# Binder design against an Elusimicrobiota response regulatory domain

The target is a response regulatory domain-containing protein from unclassified Elusimicrobiota.

Target sequence: MAEEIKIKVIAVDDDETILDIYETGLAADGYDIKTFFSPKKAKEYFSALKPGEAPHVILMDIMMPGIDGISLMHDIHSMDNTAHVPIIAVSGLSDAATLNDALLFGAMDYMVKPFEMETLEAKIKRAFELAQKRAPKPN

Starting minibinder: QNFRDFYFELFLKIRNADSPEEREEYERIREEARELLSELLLGDNGEVDYERRDEVSDRLADFFAERLAQ

Predicted structure:
């Protein structure tokens, strides 16, 4: 019997429609979802996290203005509490340069808008499973 | 320690380049990195190949260390 854990997801996107889709869709499917419209607000949240409070997966819009999404991704990867948390980059662009940049900045995976919730959830679950492989296993 | 820190550094070097010649050199390195990532990480169907991720990380780190050595 597979152990079912309520996956904690944080999403950062300056598109209110996308945040609403995350909140309603993921919550309905049993995820613990928290959203941030602002990269600044998200950074404040991550900086205040205590040990053990990190999310399991982060959804990050890489098309936010300026370098805010790129800088936030770098900050998350530089903090001991969140450095191991997988980031799924989300974008309305699917060209090779955009995809490759997201992965080169350290995203584990990539999602193109618009997306089906089934596809998004599959990527979330896979990222969660891969992150668990890096943790010590009980004997 | 891994390639993402190098790539962020490269991103900043492009923004802060002192001359068009220096910027073009860093942009060429960026293009090579993008091509290497695509060849190493993406499967036949264009999806990320997670089983190759450790190999890709090592290869990219070596690539950047050689190109960005100071």
């Amino acid at each position: 019997m597979a152990e079912e854990i309520k996956i904690k997801v944080i999403a950062v996107d300056d598109d209110e429609t996308i945040l609403d889709i995350y909140e309603t869709g993921l919550a309905a499917d049993g995820y613990d979802i928290k959203t941030f419209f602002s990269p600044k607000k998200a950074k404040e949240y991550f900086s205040a996290l205590k040990p053990g409070e990190a999310p399991h997966v982060i959804l990050m819009d890489i098309m936010m203005p300026g370098i805010d999404g790129i800088s936030l991704m770098h900050d998350i990867h530089s903090m001991d509490n969140t450095a191991h948390v997988p980031i799924i980059a989300v974008s309305g662009l699917s060209d090779a340069a955009t995809l490759n940049d997201a992965l080169l900045f350290g995203a584990m995976d990539y999602m193109v808008k618009p997306f089906e919730m089934e596809t998004l959830e599959a990527k979330i679950k896979r990222a969660f499973e891969l992150a668990q492989k890096r943790a010590p296993k009980p004997n | 320690q891994n390639f993402r820190d190098f790539y962020f550094e490269l991103f900043l070097k492009i923004r802060n380049a002192d001359s068009p010649e220096e910027r073009e050199e860093y942009e060429r390195i960026r293009e090579e990195a993008r091509e290497l990532l695509s060849e190493l990480l993406l499967g036949d169907n264009g999806e990320v190949d997670y089983e190759r991720r450790d190999e890709v990380s090592d290869r990219l780190a070596d690539f950047f260390a050689e190109r960005l050595a100071q």

Every structure and binding effect described here is a computed prediction, not a measurement.

## Around the target's Leu104 and Phe105

Trial 1. Rank Phe3Leu plus Arg34Asn against the parent sequence, meaning the best design so far: which is predicted to bind more strongly?

Result: The parent sequence, by far. The binder's Phe3, in helix 1, rests against the target's Leu104. Its Arg34, in helix 2, forms a salt bridge with the target's Asp101 that a short, neutral asparagine cannot replace. The variant has no reliable modelled placement, and either swap could be responsible.

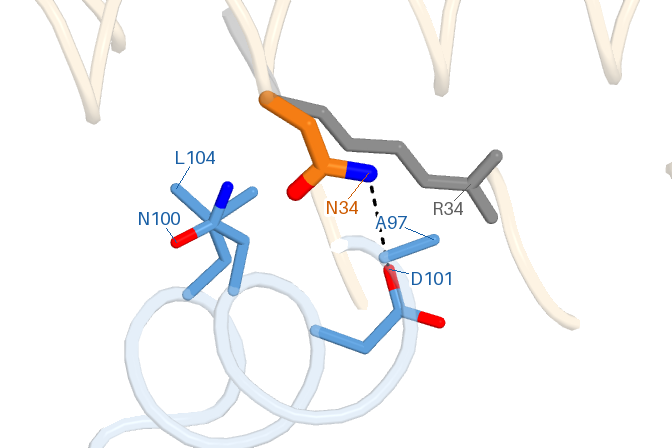
Arg34Asn near the target's Asn100 and Asp101, with the old side chain gray, the new one orange and target residues blue. Only one of the repeated predictions is pictured each time, with dashes for its possible hydrogen bonds; the description keeps to bonds found in a majority of the models.

Trial 2. What is the verdict on Phe8Leu, Phe11Val, Leu37Ser and Tyr50His?

Result: Predicted to be detrimental. In helix 1, Leu8 and Val11 both lose the target's Ile70, and Val11 also loses Ile67. In helix 2, Ser37 gives up the target's Leu103 but hydrogen-bonds to Asn100. In helix 3, His50 lacks tyrosine's hydrogen bond to the target's Asp109 and its contact with Arg126. The smaller side chains probably cover too little surface.

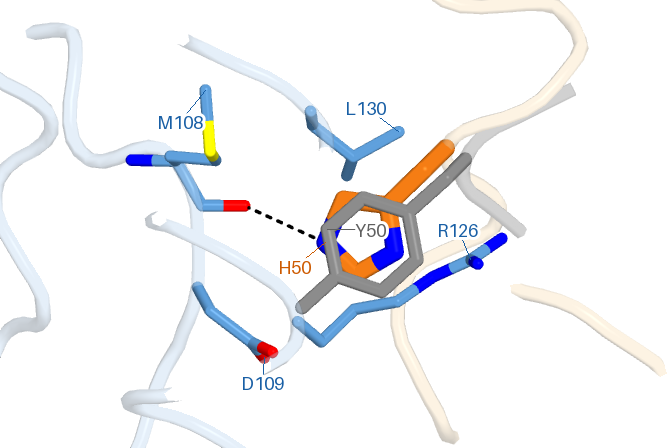
Tyr50His beside the target's Met108, Asp109, Arg126 and Leu130.

Trial 3. Is Phe3His an upgrade?

Result: Yes, a predicted upgrade, and it enters the parent sequence. Histidine keeps a ring against the target's Leu104 and adds hydrogen bonds to the backbone of Leu103 and Leu104, which phenylalanine's side chain cannot make. The binder's Arg53 also gains a bond to the target's Gly106 backbone. Exposed backbone here seems to reward a polar ring.

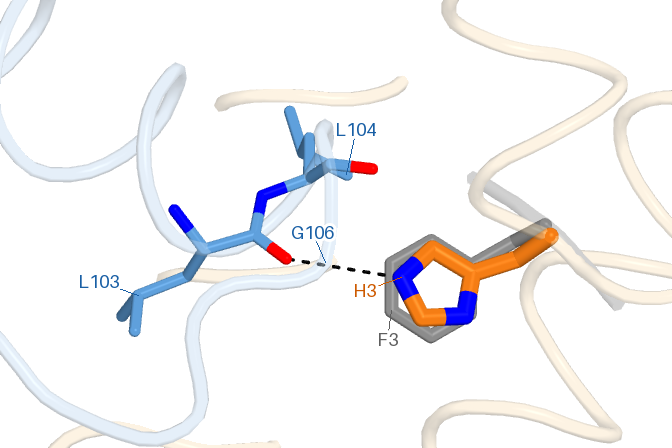
Phe3His beside the target's Leu103, Leu104 and Gly106.

Trial 4. Which is expected to bind more strongly, the parent sequence or a variant with Phe11Leu and Ser38Ile?

Result: The parent sequence, by a wide margin. The binder's Phe11 lies against the target's hydrophobic Ile70 and Phe105, while Ser38, in helix 2, only grazes Asn100. Leucine may underfill the first site, or isoleucine may crowd the second. The variant's placement is too uncertain to tell.

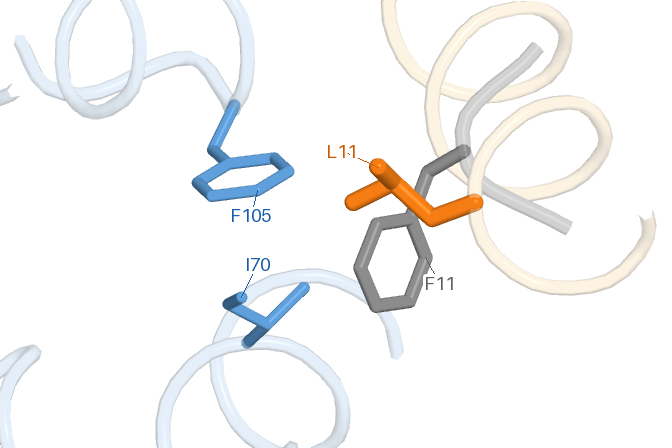
Phe11Leu with the target's Ile70 and Phe105.

## The binder's loop and helices

Trial 5. What is the verdict on Leu37Met, Leu41Val, Leu42Phe and Tyr50Trp?

Result: Neutral in the prediction, so the parent sequence stays. Met37 keeps leucine's partners. Val41, in helix 2, trades a faint touch on the target's Leu103 for Leu99, and the loop's Phe42 finds no lasting partner. Trp50 loses the hydrogen bond to the target's Asp109 but adds contact with Met108, so gains and losses may cancel.

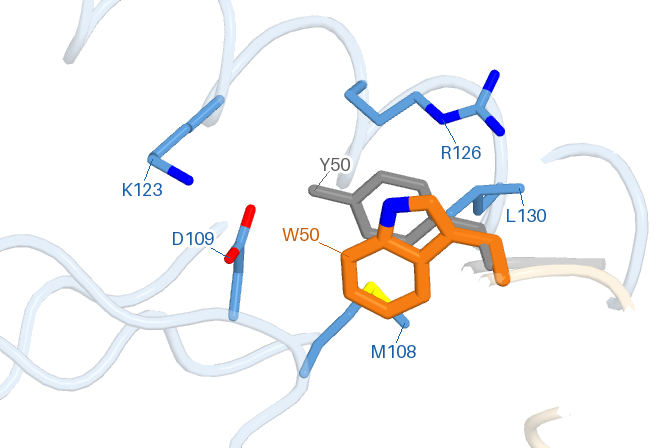
Tyr50Trp among the target's Met108, Asp109, Arg126 and Leu130.

Trial 6. Is His3Phe with Ser38Arg an upgrade?

Result: No, a large predicted downgrade. Phe3 still meets the target's Leu104, but the backbone hydrogen bonds gained in trial 3 disappear. Arg38 only brushes the target's Asn100, as serine does. Undoing Phe3His probably explains part of the drop, and the contacts leave arginine's share unclear.

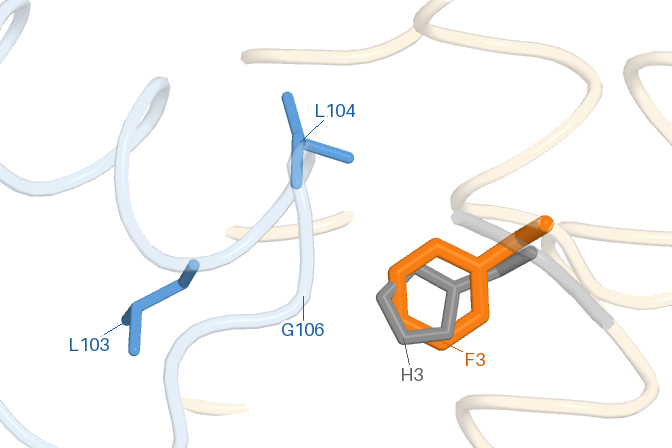
His3Phe next to the target's Leu103, Leu104 and Gly106.

Trial 7. Rank Phe8Tyr, Arg34Gln, Leu37Glu and Tyr50Gly together against the parent sequence: which is predicted to bind more strongly?

Result: The parent sequence, by far, with no dependable placement for the variant. Tyr8 retains a ring, but Gln34 lacks the charge that pairs with the target's Asp101. Glu37 puts a charge where leucine meets the target's Leu103 and Leu104, and Gly50 removes the side chain that bonds to Asp109. Any of these last three could be costly.

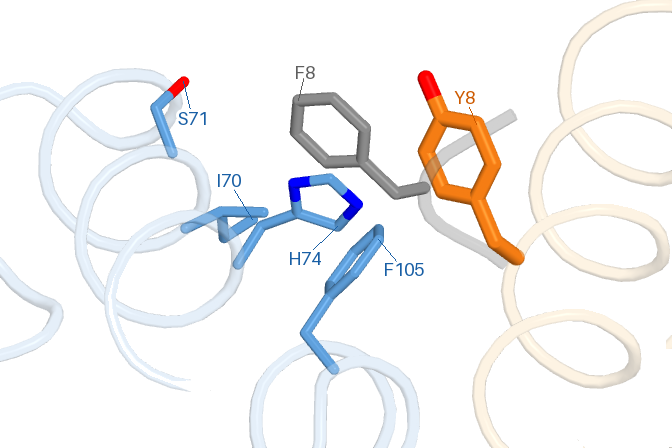
Phe8Tyr near the target's Ile70, Ser71, His74 and Phe105.

Trial 8. What is the verdict on Arg4Val?

Result: Detrimental, as modelled. In helix 1, valine still touches the target's His77 and Phe105 but misses Gly106. The binder's His3 and Arg53 lose their bonds to the target's Leu103 and Gly106 backbone, and a new bond from its Asp5 to the target's His74 does not compensate. Arginine's length may help seat this end of the helix.

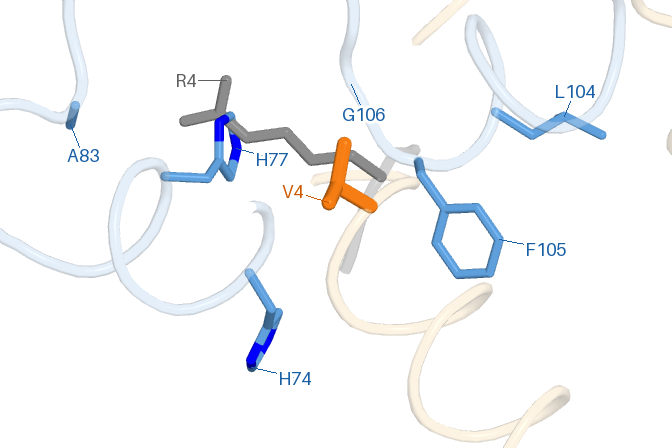
Arg4Val with the target's His74, His77, Phe105 and Gly106.

Trial 9. Is Leu37Asn with Arg53Leu an upgrade?

Result: Yes, a predicted upgrade, and both swaps carry forward. Asn37 gives up the target's Leu103, keeps Leu104 and hydrogen-bonds to Asn100, a natural partner for another amide. In helix 3, Leu53 loses arginine's bonds to the target's Gly106 and Ala107 backbone but stays against Met108, whose nonpolar side chain suits leucine. Neither swap can take the credit alone.

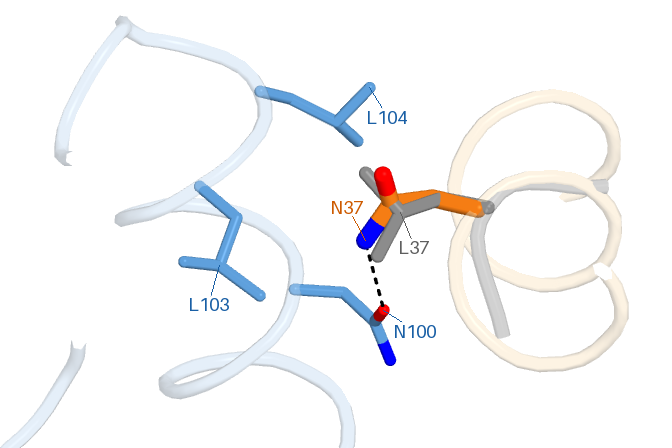
Leu37Asn beside the target's Asn100, Leu103 and Leu104.

## The target's Ile70 and His74 patch

Trial 10. Rank Phe8Tyr alone against the parent sequence: which is predicted to bind more strongly?

Result: Neither; they look equivalent, and the parent sequence stays. Both rings lie against the target's Ile70 and His74, and the added hydroxyl makes no hydrogen bond to the target. This suggests that the other swaps drive the loss in trial 7.

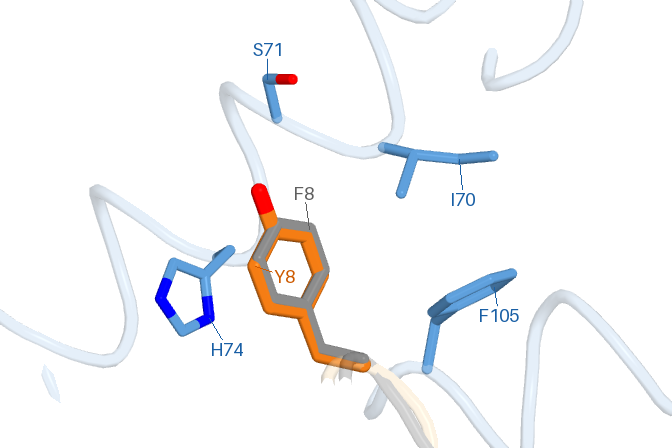
Phe8Tyr with the target's Ile70 and His74.

Trial 11. What is the verdict on Phe8Tyr with Leu12Met?

Result: Predicted to be neutral, so neither is kept. Tyr8 repeats phenylalanine's contacts. Position 12, also in helix 1, makes no persistent contact with the target as leucine or methionine, which likely explains the tolerance.

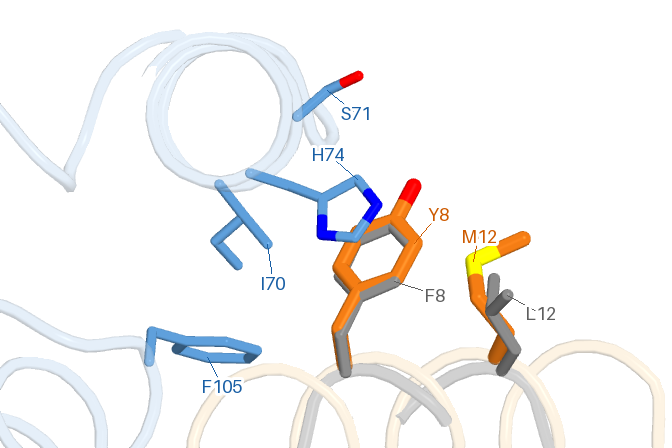
Phe8Tyr and Leu12Met near the target's Ile70, Ser71, His74 and Phe105.

Trial 12. Is the combination of Phe11Met, Leu42Met, Leu53Gly and Leu60Val an upgrade?

Result: No, a steep predicted downgrade. Met11 keeps the target's Phe105 but loses Ile67 and Ile70. Met42 leaves the target's Leu99, Gly53 leaves Met108, and Val60, in helix 3, scarcely reaches Leu104. The salt bridge from the binder's Glu47 to the target's Lys123 also goes. Thinner hydrophobic contact across the interface is the likely cause.

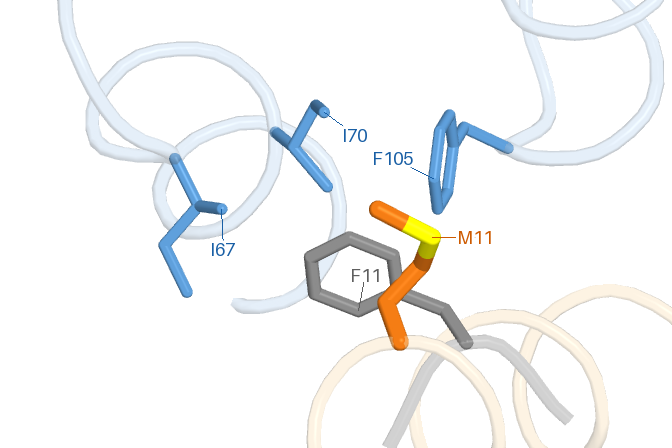
Phe11Met with the target's Ile67, Ile70 and Phe105.

## The target's Asn100 and Asp109 surroundings

Trial 13. Rank Asn37Leu plus Asp54Glu against the parent sequence: which is expected to bind more strongly?

Result: The parent sequence, by a large margin. Leu37 regains the target's Leu103 but cannot hydrogen-bond to Asn100 through its side chain. In helix 3, Glu54 loses aspartate's salt bridge to the target's Arg134 despite having the same charge, so length may matter. Both losses could contribute.

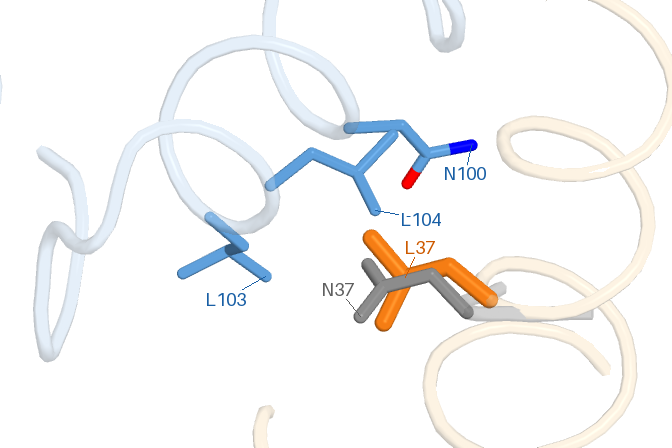
Asn37Leu with the target's Asn100, Leu103 and Leu104.

Trial 14. What is the verdict on Phe8Tyr, Ser38Gln, Glu39Arg and Gly43Thr?

Result: Predicted to be beneficial, and all four join the parent sequence. Gln38 keeps serine's backbone hydrogen bond with the target's Asn100 and adds one through its amide. Tyr8 keeps the same partners and is neutral alone in trial 10. Position 39, in helix 2, and position 43, in the loop, have no lasting target contact before or after. Gln38 is the likeliest contributor, though it is never tested alone.

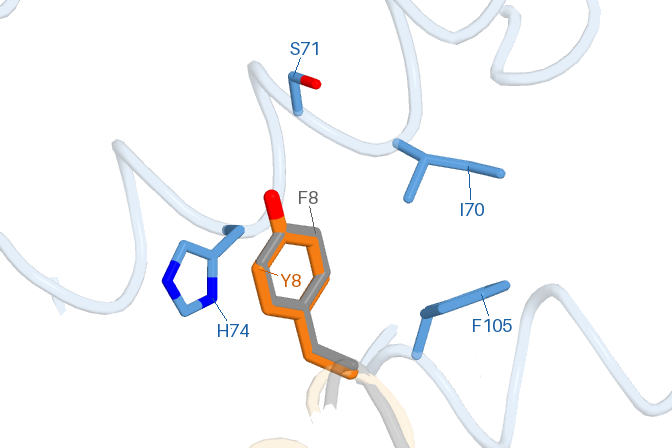
Phe8Tyr beside the target's Ile70, His74 and Phe105.

Trial 15. Is the set His3Phe, Tyr7Phe, Asn37Leu and Leu53Arg an upgrade?

Result: No, a predicted downgrade. Phe3, helix 1's Phe7 and Leu37 keep their nonpolar contacts but lose hydrogen bonds to the target's Leu103 backbone, Asp101 and Asn100, respectively. Arg53 only skims the target's Met108. Hydrophobic contact apparently does not replace these polar links.

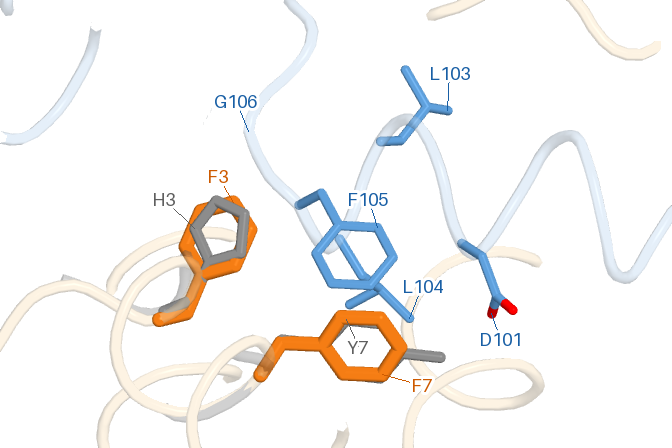
Tyr7Phe and His3Phe near the target's Asp101, Leu103, Leu104 and Phe105.

Trial 16. Rank Tyr8Glu, Leu42Ile, Tyr50Ile and Leu53Ala together against the parent sequence: which is predicted to bind more strongly?

Result: The parent sequence. Glu8 hydrogen-bonds to the target's His74 but leaves Ile70, while Ile42 settles closer to Leu103. Ile50 keeps tyrosine's neighbours without bonding to the target's Asp109, and Ala53 falls short of Met108. The new contacts seem not to offset the losses.

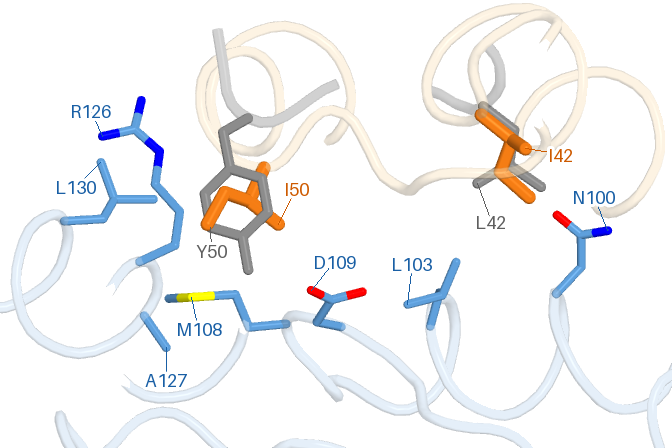
Tyr50Ile and Leu42Ile near the target's Leu103, Met108, Asp109 and Arg126.

Trial 17. What is the verdict on Val48Ile?

Result: Neutral, as computed, and the swap is not kept. Both branched side chains fit against the target's Leu103 and Asp109 from the loop. The binder's Glu47 loses its salt bridge to the target's Lys123 but also moves away from the like-charged Asp109, which may balance out.

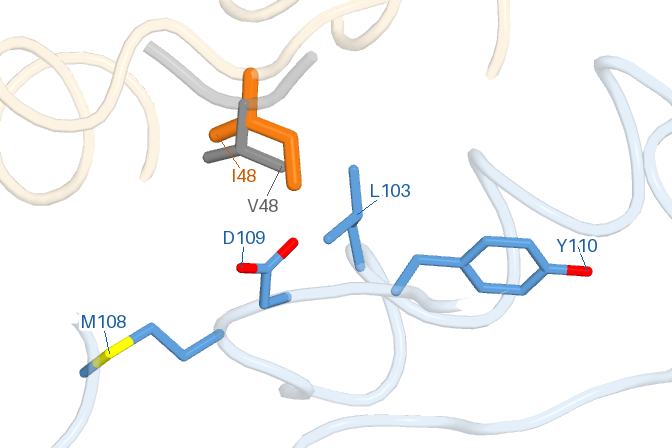
Val48Ile beside the target's Leu103 and Asp109.

## The whole interface

The best design comes from trial 14 and carries Phe3His, Phe8Tyr, Leu37Asn, Ser38Gln, Glu39Arg, Gly43Thr and Arg53Leu. It is predicted to bind far better than the start, with a confidently modelled interface.

Final sequence: QNHRDFYYELFLKIRNADSPEEREEYERIREEARELNQRLLLTDNGEVDYERLDEVSDRLADFFAERLAQ

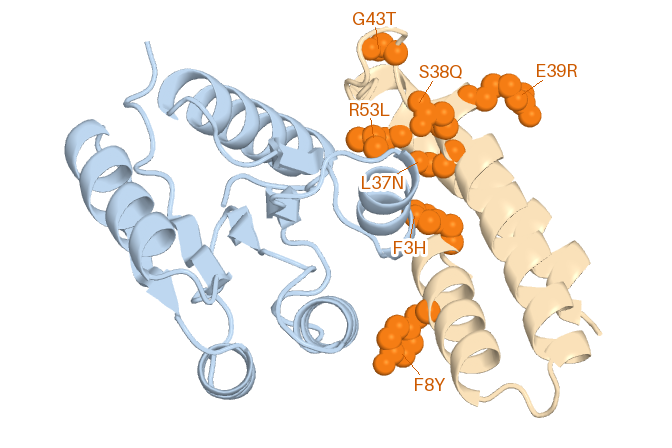
The final complex, with the target pale blue, the binder pale orange and side chains that differ from the start as orange spheres.

The predictions favor hydrophobic cover edged with well-placed polar groups. In binder helix 1, single swaps support histidine at 3, bonding to the target's Leu103 backbone, and arginine over valine at 4. Phenylalanine and tyrosine serve equally at 8, against the target's Ile70 and His74.

The remaining preferences are largely inferred from grouped swaps. Helix 1 favors Tyr7 for the target's Asp101 and Phe11 for its Ile67, Ile70 and Phe105. Helix 2 favors Arg34 for the target's Asp101, and the amides Asn37 and Gln38 for its Asn100. Helix 3 favors a large aromatic at 50 near the target's Asp109 and Arg126, Leu53 for Met108, Asp54 for Arg134 and Leu60 for Leu104. In the loop, valine or isoleucine suits position 48.

The predictions weigh against shrinking the binder's hydrophobic anchors, removing the charge at 34, lengthening Asp54, and trading the hydrogen-bonding side chains at 3, 7 and 37 for purely nonpolar ones.